# Fitting an antibody to the helical surface of a ZinT domain-containing protein

The surface this antibody covers is almost entirely helical. It belongs to a ZinT domain-containing protein from Bacillota, and the sequence used here may be just one domain of it. One stretch has acidic residues near both ends, with polar, basic and hydrophobic side chains between them. A later stretch adds isoleucine, valine, glycine and histidine.

Target sequence: MKEPHYHLYLDDDEHSIIIRSLNTLKTELIENGITTDAVDDLIVKVGHAPQKKLKVVEKSVDDAR

The binder is an antibody Fv, made of a heavy and a light variable domain.

Starting design: VH: QITLKESGPTLVKPTQTLTLTCTVSGFDLTKYDVHWIRQPPGKALEWLGVIFRNGKTVYNAAFMSRLTITKDNSKNQVVLTMNNMDPVDTATYYCARIEYFRMSFEYWGQGTLVTVSS VL: DIQMTQSPSSLSASVGDRVTITCKASQDIVLLLAWYQQKPGKAPKLLIYDGKFRHTGVPDRFSGSGYGTDFTFTISSLQPEDIATYFCQQSMGLPYTFGQGTKLEIK

Residues are numbered sequentially along each chain, without an antibody numbering scheme. Binder residues are labelled heavy or light, and CDR denotes a binding loop. All structures and binding effects here are computed, and none has been checked by experiment. Each mutant is built on and compared with the working design, the best so far. Initially that is the starting design, which has no reliably modelled position on the target.

## Heavy Y100Q + light D50H

Heavy Y100Q + light D50H is predicted to weaken binding. CDR-H3 trades an aromatic ring for an amide, while CDR-L2 loses a negative charge. Neither design can be placed with confidence, so contacts cannot explain the decline. The starting design stays.

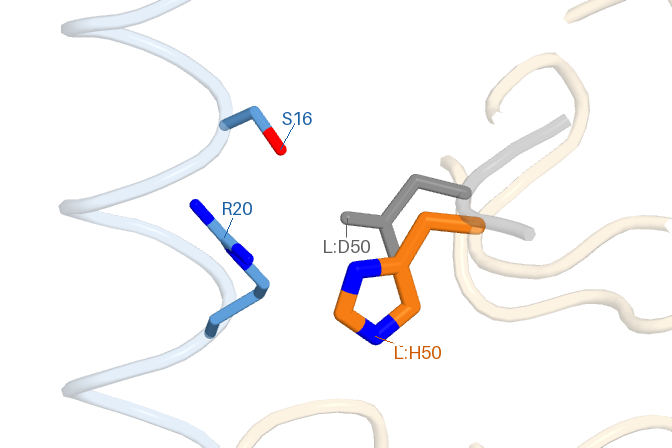
Light D50H is shown with target S16 and R20, with the old side chain gray, the new one orange and target residues blue, as in all close-ups. Dashes in these pictures mark polar contacts in a single prediction; the discussion ignores those that don't recur across predictions.

## Light D50F + light S91H

With light D50F + light S91H, predicted binding is reduced. The same CDR-L2 aspartate becomes hydrophobic, and a small CDR-L3 serine becomes a bulkier histidine. The binding geometry remains uncertain, leaving the cause open, and neither substitution is kept.

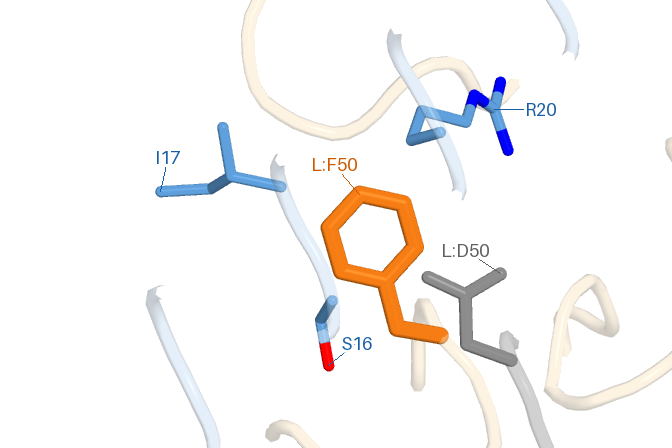
Light D50F is shown with target S16, I17 and R20.

## Heavy N54Y + heavy M103D

Heavy N54Y + heavy M103D leaves predicted binding essentially unchanged. It adds a ring to CDR-H2 and an acid to CDR-H3. Without a dependable model of the complex, this tolerance says little about what either position needs in a formed interface. The pair is not adopted.

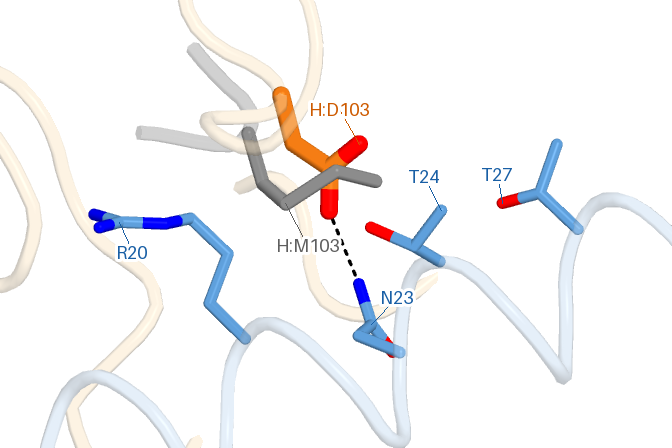
Heavy M103D is shown with target R20, N23, T24 and T27.

## Heavy F52I + light D50K

Heavy F52I + light D50K is predicted to be damaging and is set aside. It removes a CDR-H2 ring and reverses a CDR-L2 charge, again with no trustworthy contacts to inspect. All three mutants that replace light D50 fare worse, which suggests that the acid is useful, although each carries a second change.

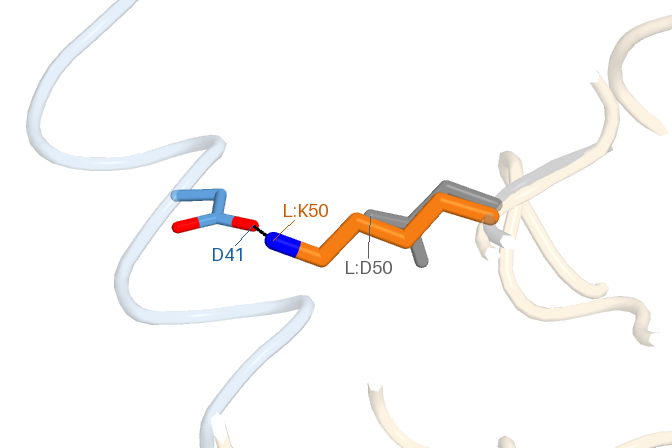
Light D50K is shown with target D41, with the old binder superimposed on the new pose.

## Heavy R53K + light V30Y

Heavy R53K + light V30Y is predicted to strengthen binding, and the antibody now has a well-defined position. Heavy K53 in CDR-H2 lies against target E31 and forms a salt bridge, a pairing of opposite charges. Light Y30 in CDR-L1 rests on target I43 and G47.

Glycine has no side chain, so it can leave room on a helix for a broad ring. That may favor tyrosine over the shorter valine, but the two substitutions cannot be credited separately. This mutant becomes the working design.

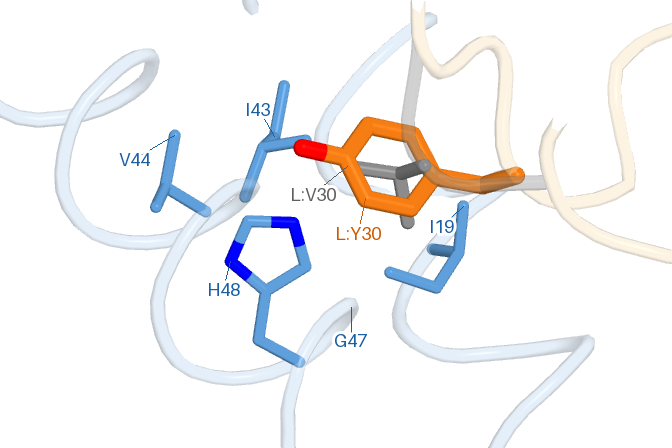
Light V30Y is shown with target I19, I43, V44, G47 and H48.

## Light Y30P + light S91G

Light Y30P + light S91G is expected to reduce affinity, and the placement becomes uncertain again. The ring covering target I43 and G47 is gone. So is light S91, which in the working design hydrogen-bonds to target R20 and, through its backbone, to target N23. Proline restricts a backbone and glycine loosens it, so altered loop shapes may also contribute. Both changes are dropped.

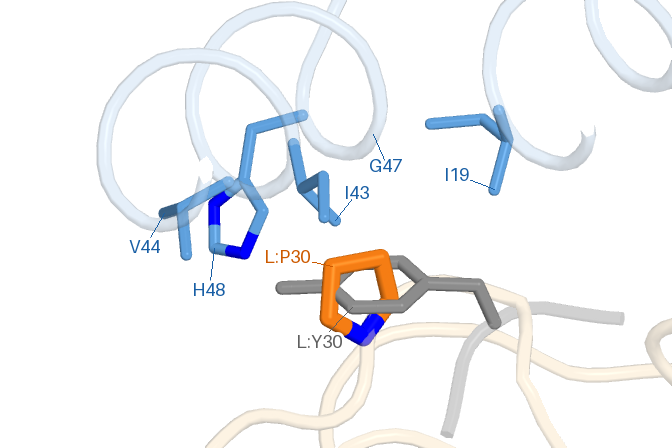
Light Y30P is shown with target I19, I43, V44, G47 and H48.

## Light F53Y + light M92L

For light F53Y + light M92L, predicted binding is improved. Light F53 in CDR-L2 has no consistent partner, whereas tyrosine, with its added hydroxyl, hydrogen-bonds to target D13 and sits against S16. In CDR-L3, light M92 only grazes target N23, K26 and I43, and leucine similarly brushes N23 and K26. The new hydrogen bond is the likelier explanation, though it is not tested alone. Both substitutions carry forward.

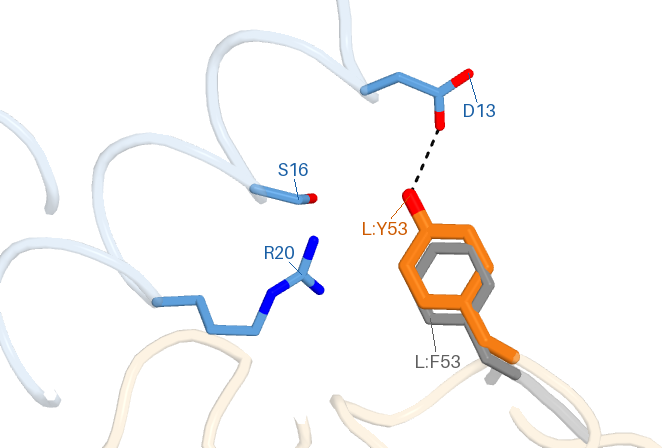
Light F53Y is shown with target D13, S16 and R20.

## Light L31I + light K52R

Light L31I + light K52R is expected to enhance affinity. Light I31 covers target S16 and I19 just as leucine does. Light K52 makes a salt bridge to target D12, while arginine lies along D12, hydrogen-bonds to its backbone, pairs with D13 and hydrogen-bonds to S16. Arginine's broad guanidinium group can serve several acceptors at once, which plausibly suits this acidic patch.

Elsewhere, heavy M103 and light L32 come to rest against target R20, and a backbone hydrogen bond to R20 passes from heavy F101 to heavy R102. The benefit may therefore be distributed. The pair joins the working design.

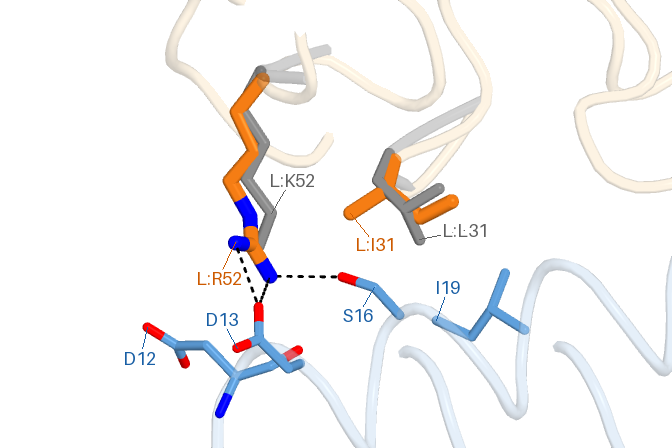
Light K52R and light L31I are shown with target D12, D13, S16 and I19.

## Heavy N54R + light L32V

Heavy N54R + light L32V is predicted to weaken binding sharply. Heavy N54 already touches and hydrogen-bonds to target E31, and arginine adds salt bridges to target E28 and E31 and a hydrogen bond to N32. However, light L32 fits against target I19, R20 and N23, whereas the shorter valine scarcely reaches I19 and N23. Heavy M103 also loses contact with target R20 and T27.

Looser packing in the middle of the site may outweigh the new charge pairs at its edge. The mutant is discarded.

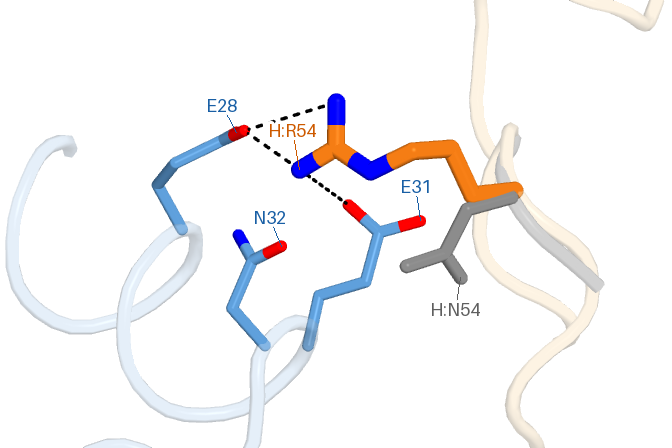
Heavy N54R is shown with target E28, E31 and N32.

## Heavy R102D + light G93N

Heavy R102D + light G93N is predicted to be advantageous. Heavy R102 hydrogen-bonds to target R20 through its backbone, while aspartate makes only glancing contact there. No salt bridge appears, but removing a positive charge near R20 may ease repulsion. Light N93 hydrogen-bonds to target K26, where glycine has no lasting contact, and heavy K56 and light L94 both settle against target I30. Any of these could contribute, and both substitutions are kept.

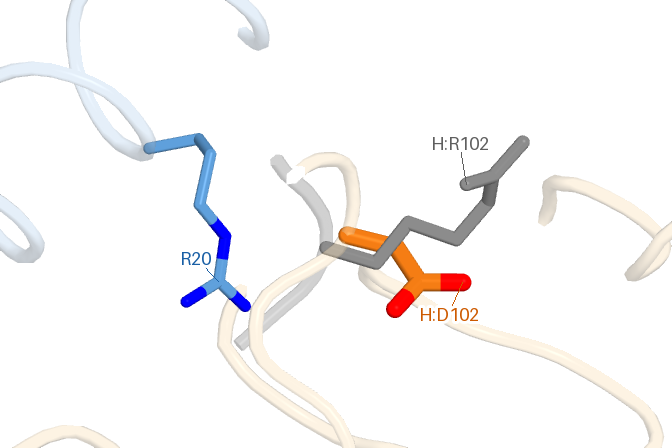
Heavy R102D is shown with target R20.

## Light D28K + light Y53E

With light D28K + light Y53E, predicted binding is reduced. Light D28 hydrogen-bonds to target H48, which lysine merely skims. Replacing light Y53 gives up its bond to target D13 and its contact with S16, and puts a probably repulsive negative charge beside D13. Light R52 also loses its bond to target S16. A new contact between light Y30 and target H48 apparently does not compensate, so the working design stands.

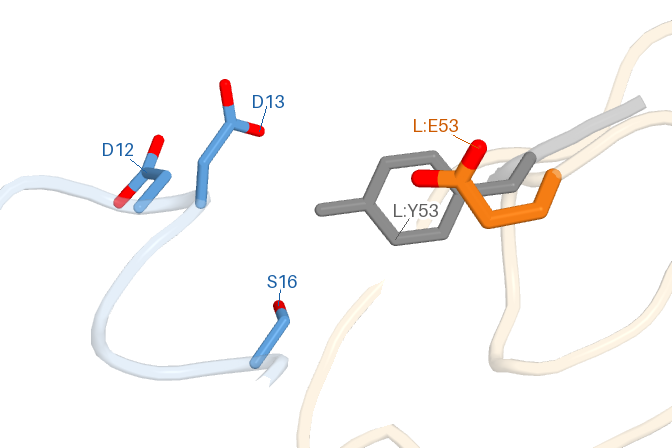
Light Y53E is shown with target D12, D13 and S16.

## Light S91Q + light N93Y

Light S91Q + light N93Y is expected to reduce affinity. Light Q91 preserves the backbone hydrogen bond to target N23, but light Y93 exchanges asparagine's bond to target K26 for a marginal contact. Light L94 also comes away from target I30. Although heavy K53 gains a backbone bond to target E31 and heavy Y100 meets target T24, the larger side chains seem to fit CDR-L3 less well. Neither is retained.

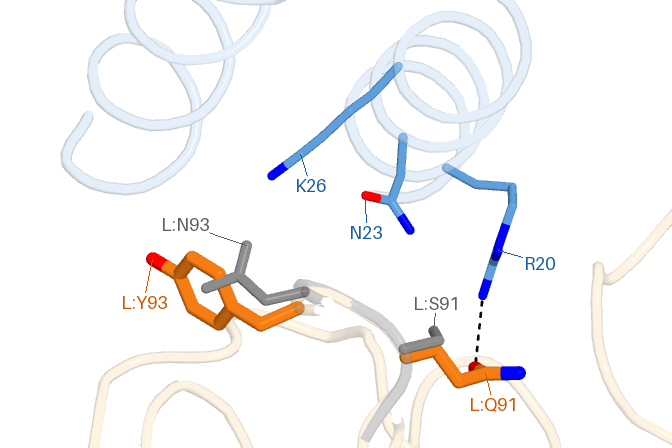
Light S91Q and light N93Y are shown with target R20, N23 and K26.

## Heavy M103E + light L32Q

Heavy M103E + light L32Q is predicted to be severely damaging. In the working design, heavy M103 lies against target R20, and light L32 against target I19 and N23. With both made polar, the complex is no longer modelled reliably. Burying polar groups means stripping away their water, a cost that may go unrepaid here. The pair is rejected.

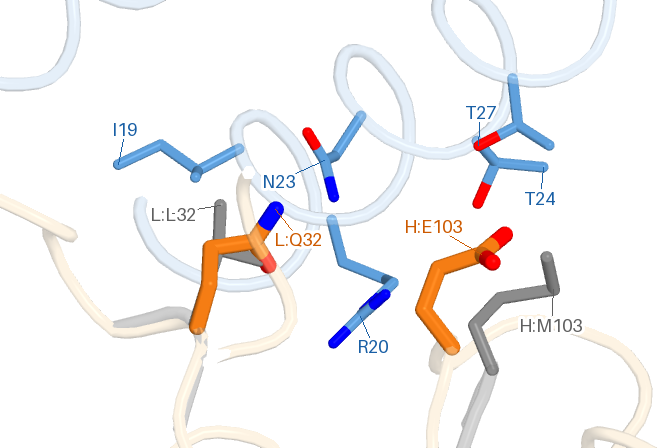
Heavy M103E and light L32Q are shown with target I19, R20, N23, T24 and T27, with the mutant superimposed on the earlier design's pose.

## Heavy M103D + light L92N

Heavy M103D + light L92N is predicted to weaken binding. Heavy D103 keeps methionine's contact with target R20 and adds a salt bridge to it and a hydrogen bond to target N23. Light N92 keeps leucine's backbone bond to target K26. These contacts do not explain the loss, though the cost of burying more polar groups is one possibility. The working design keeps its methionine and leucine.

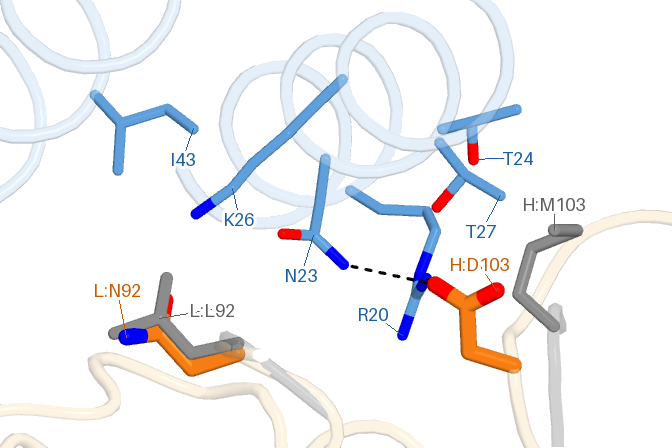
Heavy M103D and light L92N are shown with target R20, N23, T24, K26, T27 and I43.

## Light Y30M + light L32N

For light Y30M + light L32N, predicted binding is greatly reduced. Light Y30 covers target I19, I43 and G47, while methionine shifts to V44, G47 and H48. Light N32 hydrogen-bonds to target N23 but lacks leucine's packing, so neither position now covers target I19. Light R52 also loses its bond to the target D12 backbone and its salt bridge to D13. New heavy-chain hydrogen bonds seem unable to offset these losses, and the mutant is not carried forward.

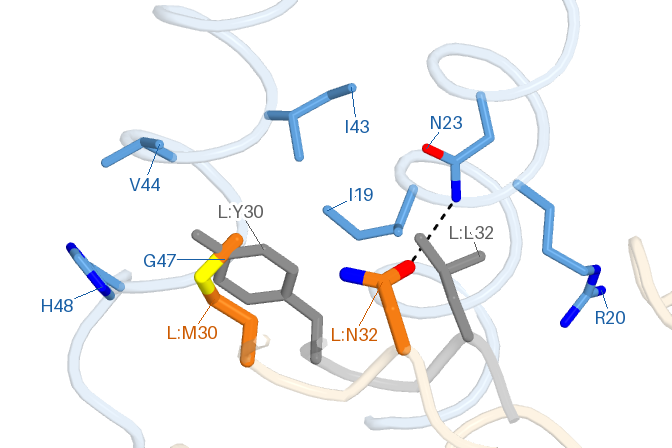
Light Y30M and light L32N are shown with target I19, R20, N23, I43, V44, G47 and H48.

## The final design and what the target favors

The best design is the one reached with heavy R102D + light G93N. It also carries heavy R53K and light V30Y + L31I + K52R + F53Y + M92L. Its predicted binding is far better than that of the start, and its interface is modelled with confidence.

Final design: VH: QITLKESGPTLVKPTQTLTLTCTVSGFDLTKYDVHWIRQPPGKALEWLGVIFKNGKTVYNAAFMSRLTITKDNSKNQVVLTMNNMDPVDTATYYCARIEYFDMSFEYWGQGTLVTVSS VL: DIQMTQSPSSLSASVGDRVTITCKASQDIYILLAWYQQKPGKAPKLLIYDGRYRHTGVPDRFSGSGYGTDFTFTISSLQPEDIATYFCQQSLNLPYTFGQGTKLEIK

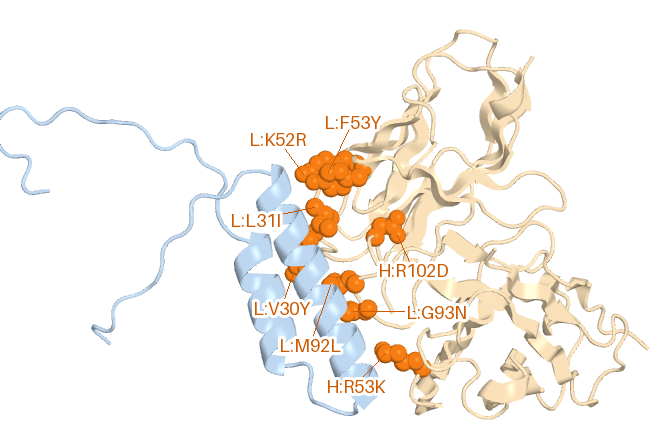
The whole final complex is shown with the target pale blue, the binder pale orange and side chains that differ from the start as orange spheres.

Because every mutant changes two residues, preferences at single positions are inferences. In the middle of the site, the predictions favor hydrophobic cover: an aromatic ring at light 30 over target I19, I43 and G47, an aliphatic residue at light 31, leucine at light 32 against target I19 and N23, and methionine at heavy 103 against target R20. Light D50 supplies a complementary charge for R20.

Around this core, they favor matched polar partners. Light R52 and Y53 serve target D12, D13 and S16, light D28 bonds to target H48, and light N93 bonds to target K26, beside backbone bonds from light 91 and 92. At the other acidic end, heavy K53 pairs with target E28 and E31, and heavy N54 hydrogen-bonds to E31. Heavy F52, heavy K56 and light L94 surround target I30.

The predictions argue against an acid beside target D13, bulky replacements at light 91 and 93, and trading nonpolar packing for extra salt bridges. Above all, they discourage shortening light L32 or making it polar, since every large predicted loss includes such a change.